User: How does an antibody grip a mostly helical surface where acidic and basic side chains sit among aromatic rings, with a short loop exposing its backbone? The target is a DUF3263 domain-containing protein from Curtobacterium, possibly just one domain of it.

Target sequence: MGTNFGTTQVPKLTSEARNLLEFESAQPRNDRRKEAAIRDTFGYSWVRYQQKLHALVTTQAAVAAYPMVCARVQRISGRNGLRQSVAS

Starting antibody Fv: VH: QVQLQQSDAELVKPGASVKISCKASGYDFTKRIMHWAKQKPEQGLEWIGYIYLLPNSIKYNEKFKGKATLTADKSSSTAYMQLNSLTSEDSAVYFCKRGAYRHWGQGTTLTVSS VL: DIQMTQSPASLSVSVGETVTITCRASENIYDYLAWYQQKQGKSPQLLVYAASKLADGVPSRFSGSGSGTQYSLKINSLQSEDFGSYYCQHSYNELITFGGGTRLEIK

Predicted starting complex, target first:
Amino acid sequence: MGTNFGTTQVPKLTSEARNLLEFESAQPRNDRRKEAAIRDTFGYSWVRYQQKLHALVTTQAAVAAYPMVCARVQRISGRNGLRQSVAS
Amino acid sequence: QVQLQQSDAELVKPGASVKISCKASGYDFTKRIMHWAKQKPEQGLEWIGYIYLLPNSIKYNEKFKGKATLTADKSSSTAYMQLNSLTSEDSAVYFCKRGAYRHWGQGTTLTVSS
Amino acid sequence: DIQMTQSPASLSVSVGETVTITCRASENIYDYLAWYQQKQGKSPQLLVYAASKLADGVPSRFSGSGSGTQYSLKINSLQSEDFGSYYCQHSYNELITFGGGTRLEIK
């Protein structure tokens, strides 16, 4: 770490990660149409897509490249948890 | 209805290039992955790669890098695959395929004849 | 790269028999597996997706099973229209790999 002061390399997003973040950006509403689109596009179940997305949005590479999408995904997850708390 | 209409069969000479088209209808062309596959006579299917316009993402099977070039035209909802430096090993039926499972084009037969 | 090994490569069977075709992945593909039937000169047609879900319009004599790295397509009570080629396909992480295919011939 301390011995390499040249160009700092930001970890590169894989094509899968970029595809997921762009898909999420273009279709942010979590509904049945999105679930069908995820299955048609990627072959993933809803649960698998959400697991991949939430693991991704906290990574340095994703936040550096897609800060607004990552912030929104985190905020919506917190708001969903808050809504459940309020409704009870 | 999703439909994928591919261009007509091609007969070409070795060393030439060919561009095969796949015109999509019935969905938003930019929002689904378009895959391409090769099938030699009486042989299995090989994945060539995909183009995904939403993120401007293109990926190739390593075997086909340099052989195949994938492009698309949003305004005509058409995906293209160009094959270069053709040899008899490139004689095959080529398919476009939308997304993970269901939708295939009808196939385009390429014959490379010396 | 994920490799798909499909067996058998060919079968010669009679109408009414039960057939099982297998597909083995080199690593876990999490049930992101499809089975296709292909008649000569035609494009592949989906039979099964997500390892076990039957596509619309496919006869119930077809079924898919398996998980992890081992998957099977079963055809109960084979009909004459079932001859042709069968392929497995994985679609994990947007990568597609096909099995080598199984040619099903009527004896």
């Amino acid at each position: 770490m301390g011995t390499n002061f040249g160009t700092t390399q930001v970890p590169k997003l894989t094509s899968e990660a970029r595809n997921l973040l762009e898909f999420e950006s273009a279709q942010p509403r979590n509904d049945r149409r999105k679930e069908a689109a995820i299955r048609d596009t990627f072959g993933y179940s809803w649960v698998r897509y959400q697991q991949k997305l939430h693991a991704l949005v906290t990574t340095q590479a994703a936040v550096a490249a897609y800060p607004m999408v990552c912030a929104r995904v985190q905020r919506i997850s917190g708001r969903n948890g808050l809504r459940q708390s309020v409704a009870s | 209805q999703v439909q994928l209409q591919q261009s007509d069969a091609e007969l070409v000479k070795p060393g030439a290039s060919v561009k095969i088209s796949c015109k999509a209808s019935g969905y938003d062309f930019t929002k689904r992955i378009m895959h391409w596959a090769k099938q030699k006579p009486e042989q299995g299917l090989e994945w060539i790669g995909y183009i995904y316009l939403l993120p401007n993402s293109i990926k190739y099977n390593e075997k086909f890098k340099g052989k195949a070039t994938l492009t698309a035209d949003k305004s005509s909802s058409t995906a293209y695959m160009q094959l270069n430096s053709l040899t008899s090993e490139d004689s095959a039926v080529y398919f476009c395929k939308r997304g993970a499972y269901r939708h295939w084009g009808q196939g385009t037969t390429l014959t490379v004849s010396s | 790269d994920i490799q798909m090994t499909q067996s058998p490569a060919s079968l010669s069977v009679s109408v009414g028999e039960t057939v099982t075709i297998t597909c083995r992945a080199s690593e876990n593909i999490y049930d992101y597996l499809a089975w296709y039937q292909q008649k000569q000169g035609k494009s592949p047609q989906l039979l099964v997706y997500a390892a076990s879900k039957l596509a619309d319009g496919v006869p119930s004599r077809f079924s898919g099973s398996g998980s992890g790295t081992q998957y099977s397509l079963k055809i109960n009570s084979l009909q004459s229209e079932d001859f042709g080629s069968y392929y497995c396909q994985h679609s994990y992480n947007e990568l597609i790999t096909f099995g080598g295919g199984t040619r099903l011939e009527i004896k």

Reply: It has to match a mixed pattern of charges, cover nonpolar patches and satisfy the polar groups it buries. All structures and outcomes here are model predictions, so experiments could show something different. Numbering is sequential along each chain. Antibody residues are marked heavy or light, and each candidate is compared with the reference, the best design so far.

User: Is the heavy S57R candidate worse at binding than the reference?

Reply: Yes, it is predicted to be far worse. Heavy Ser57, in CDR-H2, hydrogen-bonds to target Asn19. With arginine, no reliable bound arrangement emerges. A long cation probably cannot reproduce the hydroxyl's short-range bond, especially near target Arg18.

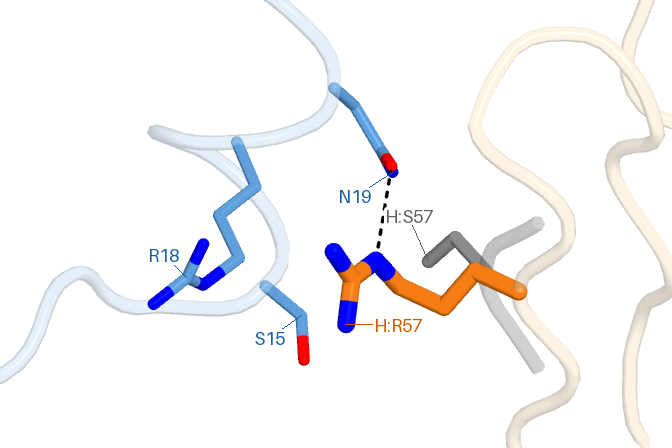
Heavy S57R near target Ser15, Arg18 and Asn19, with the old side chain gray, the new one orange and target residues blue. Only one of the repeated predictions is pictured each time, with dashes for its possible hydrogen bonds; some don't hold up in repeat predictions, and the text doesn't count them.

User: What would you expect from heavy P55Y?

Reply: Expect much weaker binding. Heavy Pro55 rests against target Asn19 and Glu22 and makes a backbone hydrogen bond to target Arg18. The tyrosine candidate cannot be placed with confidence, perhaps because proline's compact ring shapes CDR-H2 to fit this helix.

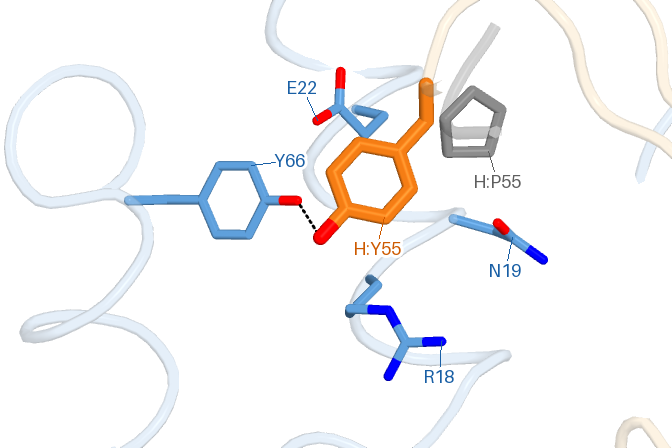
Heavy P55Y with target Arg18, Asn19, Glu22 and Tyr66.

User: How would you characterise the impact of heavy P55Q on the bound state?

Reply: The modelled bound state is greatly destabilised. Glutamine is slimmer than tyrosine and can hydrogen-bond, yet its placement is also uncertain. That suggests proline's rigidity and shape matter, beyond simply avoiding a bulky ring.

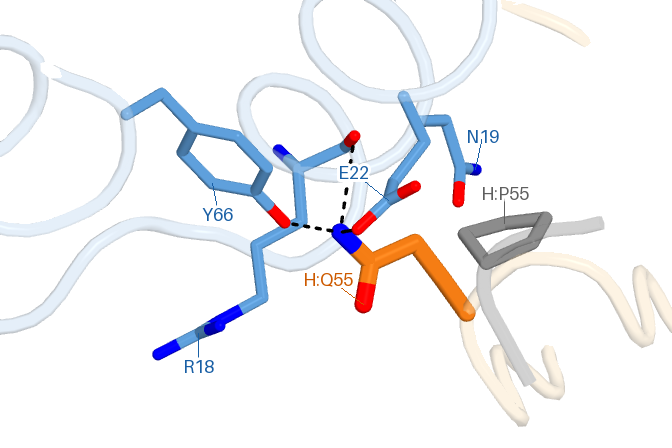
Heavy P55Q with target Arg18, Asn19, Glu22 and Tyr66.

User: True or false: heavy Y52H strengthens binding.

Reply: False; predicted binding gets much weaker. Heavy Tyr52, in CDR-H2, lies against target Asn19, Thr41 and Phe42. Histidine gives no dependable complex, and its smaller, more polar ring may cover that patch poorly.

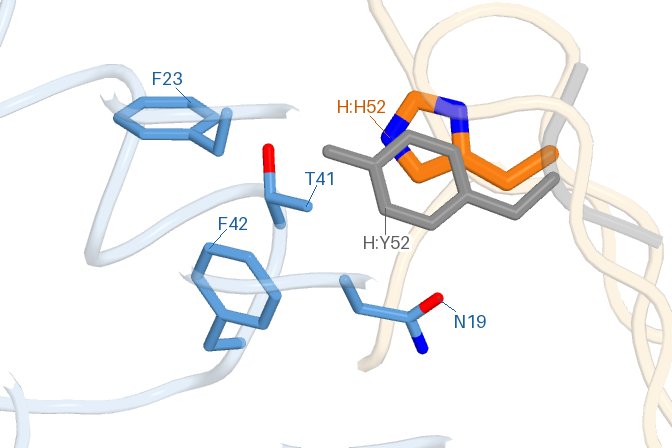
Heavy Y52H, laid onto the earlier design's pose, with target Asn19, Phe23, Thr41 and Phe42.

User: Does light Y32F bind worse than the reference?

Reply: No, it is predicted to be about equivalent. In CDR-L1, phenylalanine touches target Gly43, Tyr44 and Arg48 just as tyrosine does, so the hydroxyl seems dispensable. The reference keeps tyrosine.

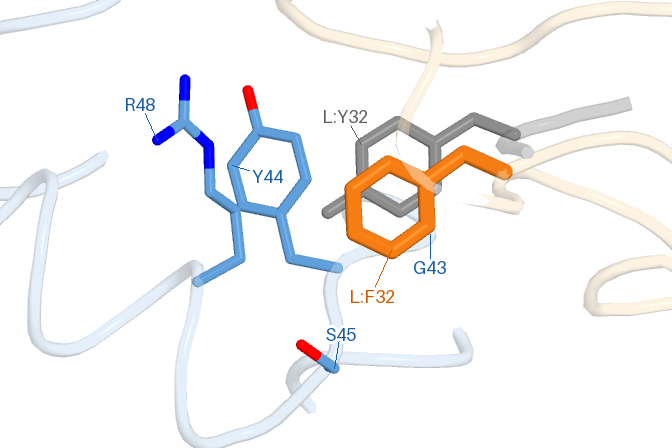
Light Y32F with target Gly43, Tyr44, Ser45 and Arg48.

User: What should I expect if heavy L54I is applied?

Reply: Expect weaker binding, likely. Heavy Leu54, in CDR-H2, leans on target Glu22 and Ala26, while isoleucine reaches only Glu22. Branching closer to the backbone seems to suit this helix face less well.

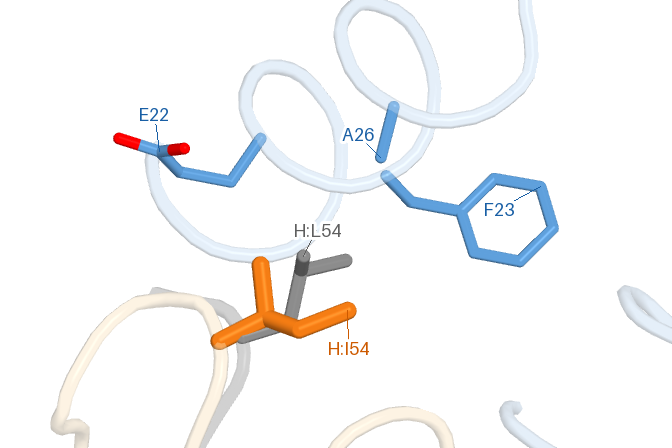
Heavy L54I with target Glu22, Phe23 and Ala26.

User: How does light Y30F affect the bound state?

Reply: The computed bound state is about as stable as before. Light Tyr30, in CDR-L1, only grazes target Arg48. Phenylalanine sits more fully against it, but light Asn93 loses a hydrogen bond to target Tyr44. These changes may cancel, and the replacement is not kept.

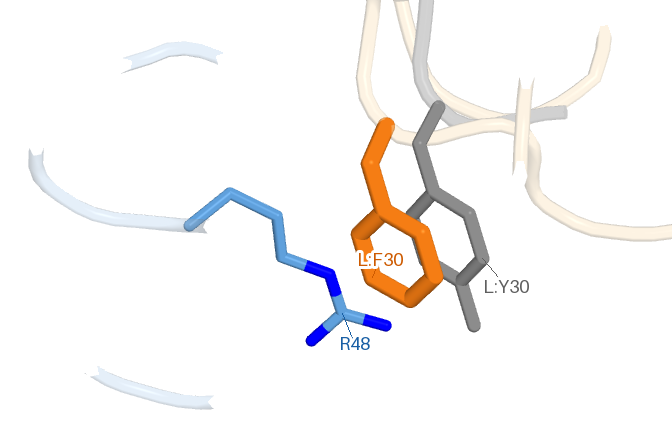
Light Y30F beside target Arg48.

User: True or false: heavy L54F improves binding.

Reply: False; binding is predicted to weaken. Phenylalanine retains leucine's contacts with target Glu22 and Ala26. Elsewhere, light Tyr92 meets target Tyr44, while heavy Arg32 slips off target Thr41. The contacts offer no clear explanation, but with isoleucine also worse, leucine's particular shape seems preferred.

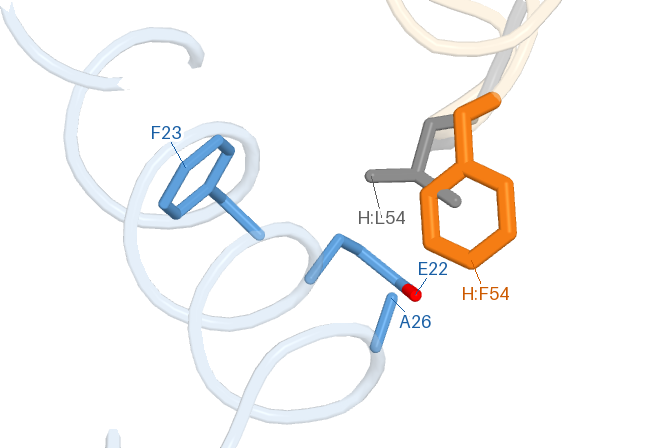
Heavy L54F with target Glu22, Phe23 and Ala26.

User: Is heavy N56T a worse binder than the reference?

Reply: Yes, far worse in the prediction. Heavy Asn56 merely brushes target Arg18, yet threonine leaves the complex poorly defined. So faint a contact cannot explain this. Asparagine may allow a CDR-H2 turn that a beta-branched residue resists.

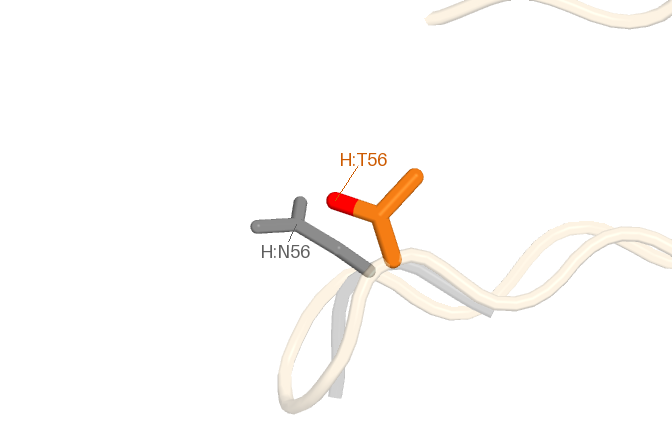
Heavy N56T, with no target residue close enough to be drawn.

User: What do you expect from heavy Y52R?

Reply: Expect far weaker binding. Arginine yields no trustworthy arrangement to replace tyrosine's fit against target Asn19, Thr41 and Phe42. Like histidine, it is presumably a poor substitute for a broad, neutral ring.

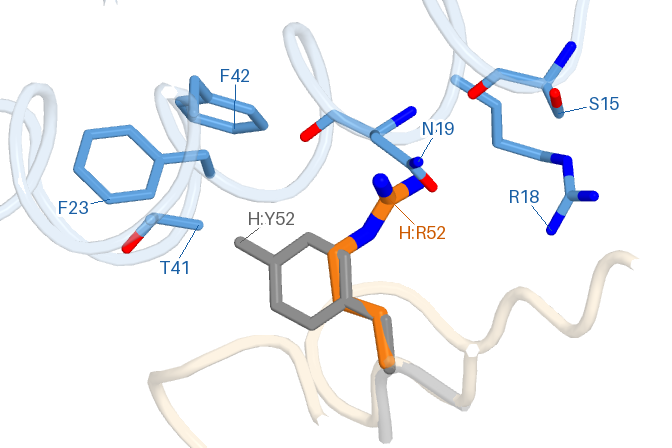
Heavy Y52R, laid onto the earlier design's pose, with target residues including Asn19, Thr41 and Phe42.

User: What does heavy A100L do to the bound state?

Reply: It is predicted to be strongly destabilised. Heavy Ala100, in CDR-H3, hydrogen-bonds to target Asp40, backbone to backbone. With leucine, the docking becomes uncertain. Such a bond needs a close approach, which a larger side chain plausibly blocks.

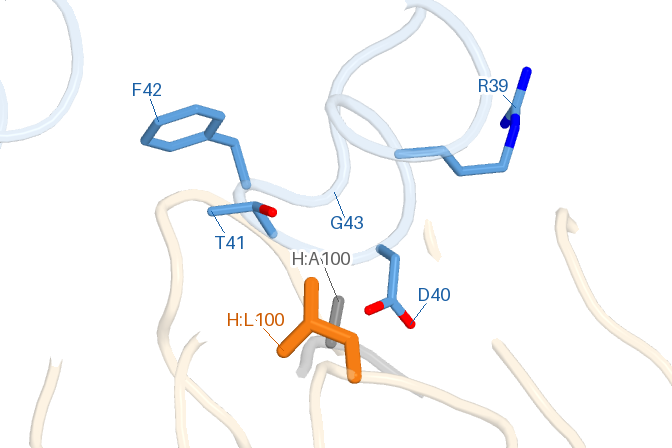
Heavy A100L beside the target stretch from Arg39 to Gly43.

User: True or false: heavy K31R strengthens binding.

Reply: True, predicted binding improves. Heavy Lys31, in CDR-H1, hardly reaches target Thr41, whereas arginine hydrogen-bonds to the backbone of target Ala26. Its longer reach and guanidinium donors likely make that possible, outweighing heavy Arg32's lost packing against target Asp40. This candidate becomes the reference.

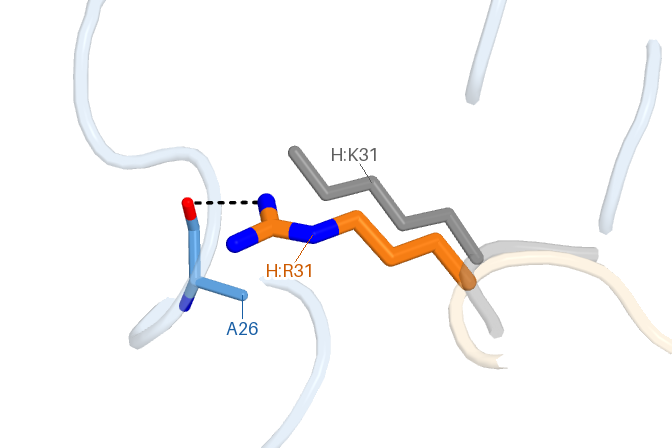
Heavy K31R beside target Ala26.

User: Is light S91T worse than this reference?

Reply: No, it is predicted to be better, and it is carried forward. In CDR-L3, serine skims target Phe42, and threonine only adds faint contact with target Gly43 and Tyr44. Around it, light Tyr32 switches its hydrogen bonding from target Arg48 to Ser45, light Tyr92 gains a backbone hydrogen bond to Arg48, and heavy Arg32 settles back against target Asp40. Heavy Arg98's salt bridge to Asp40 and light Asn93's bond to target Lys52 disappear. The added methyl may adjust the fit, but this mixed exchange does not clearly explain the gain.

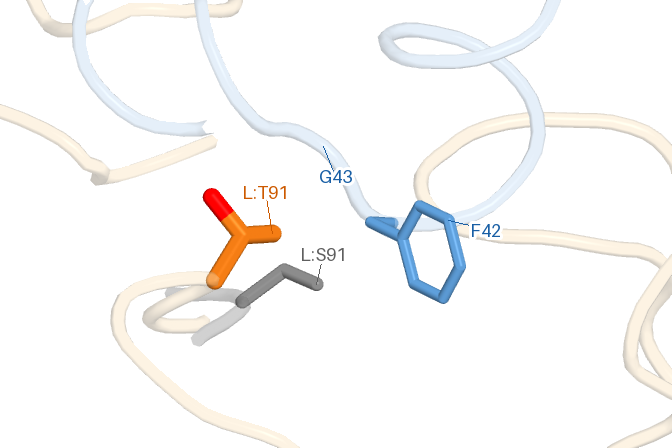
Light S91T with target Phe42 and Gly43.

User: What would you expect from light Y32E?

Reply: Expect stronger binding, probably. Light Tyr32 lies against target Tyr44 and Arg48 and hydrogen-bonds to target Ser45. Glutamate gives up that bond but keeps the Tyr44 contact and forms a salt bridge with Arg48. Heavy Arg32 exchanges packing on target Asp40 for a salt bridge and bonds to target Thr41, while heavy Lys59 pairs with target Glu16. Light Tyr92 loses its hold on Arg48. Since phenylalanine changed little here, the complementary charge is a likely source of the gain. This is the new reference.

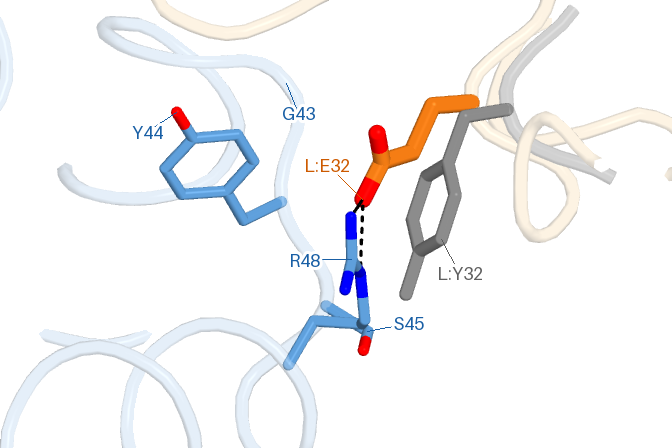
Light Y32E with target Gly43, Tyr44, Ser45 and Arg48.

User: How would you describe the effect of heavy Y52I on the bound state?

Reply: The modelled bound state is destabilised. In this reference, heavy Tyr52 covers target Asn19 and Phe42; isoleucine scarcely reaches Asn19. Heavy Arg31 trades its bond to target Ala26 for a salt bridge with target Glu22, and heavy Pro55 meets target Arg18, but heavy Arg32 and Ile33 lose contact with target Ala37 and Thr41, respectively. Hydrophobicity alone seems insufficient, as none of the alternatives matches tyrosine's broad ring.

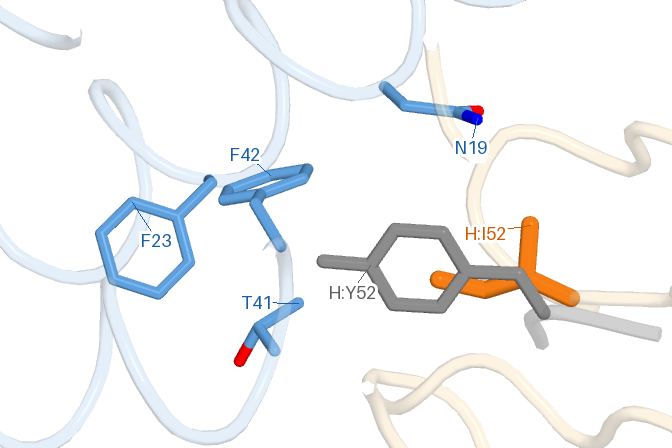
Heavy Y52I with target Asn19, Phe23, Thr41 and Phe42.

User: True or false: heavy Y101L strengthens binding.

Reply: False; predicted binding is essentially unchanged. In CDR-H3, leucine keeps tyrosine's contacts with target Arg39 and Gly43 but loses its hydrogen bond to the Gly43 backbone. Light Thr91 bonds there instead, heavy Ala100 gains a backbone bond to target Thr41, and light Glu32 sits closer against target Arg48. Contacts with target Glu16 and Lys52 are lost, perhaps offsetting those gains. The reference keeps tyrosine.

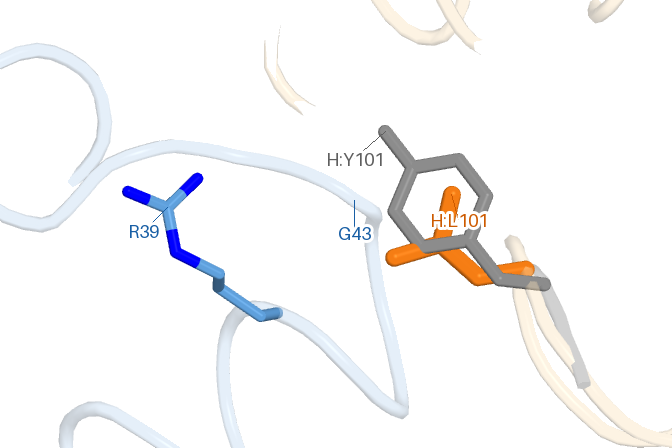
Heavy Y101L with target Arg39 and Gly43.

User: Which design comes out best overall?

Reply: The one carrying heavy K31R and light S91T/Y32E. It is predicted to bind far better than the start, with a confidently modelled interface.

Final sequences: VH: QVQLQQSDAELVKPGASVKISCKASGYDFTRRIMHWAKQKPEQGLEWIGYIYLLPNSIKYNEKFKGKATLTADKSSSTAYMQLNSLTSEDSAVYFCKRGAYRHWGQGTTLTVSS VL: DIQMTQSPASLSVSVGETVTITCRASENIYDELAWYQQKQGKSPQLLVYAASKLADGVPSRFSGSGSGTQYSLKINSLQSEDFGSYYCQHTYNELITFGGGTRLEIK

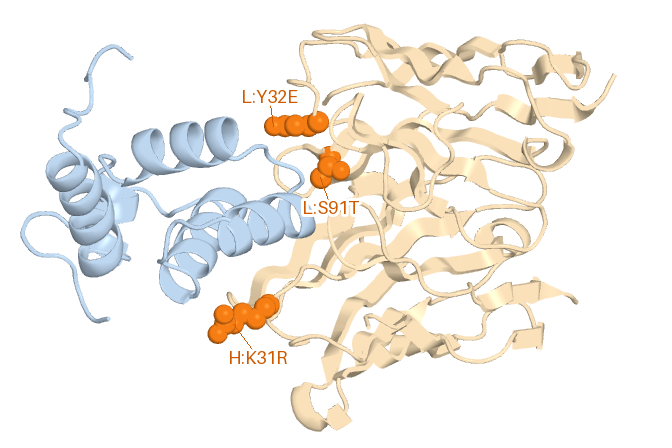
The final complex, with the target pale blue, the binder pale orange and side chains that differ from the start as orange spheres.

User: What does this target want from a binder?

Reply: The predictions favor a closely fitted CDR-H2 along the helix bearing target Asn19, Glu22 and Ala26. That means a broad aromatic ring at heavy Tyr52, leucine's shape at heavy Leu54, the turn at heavy Pro55 and Asn56, and a small hydrogen-bonding group at heavy Ser57. Heavy Tyr50 also bonds to target Asn19, and heavy Ile33 covers target Thr41 and Phe42, though neither is varied here.

Around this core, they favor arginine at heavy 31 to reach the target Ala26 backbone, threonine at light 91, and an acid at light 32 facing target Arg48. In the final model, heavy Arg32 and Arg98 pair with target Asp40, and heavy Lys59 with target Glu16. Light 30 tolerates phenylalanine and heavy 101 tolerates leucine, without predicted gain.

The changes to avoid are those that reshape the CDR-H2 turn, remove the heavy Tyr52 ring, put a long cation at heavy 57, or add bulk at heavy Ala100, where the two backbones meet.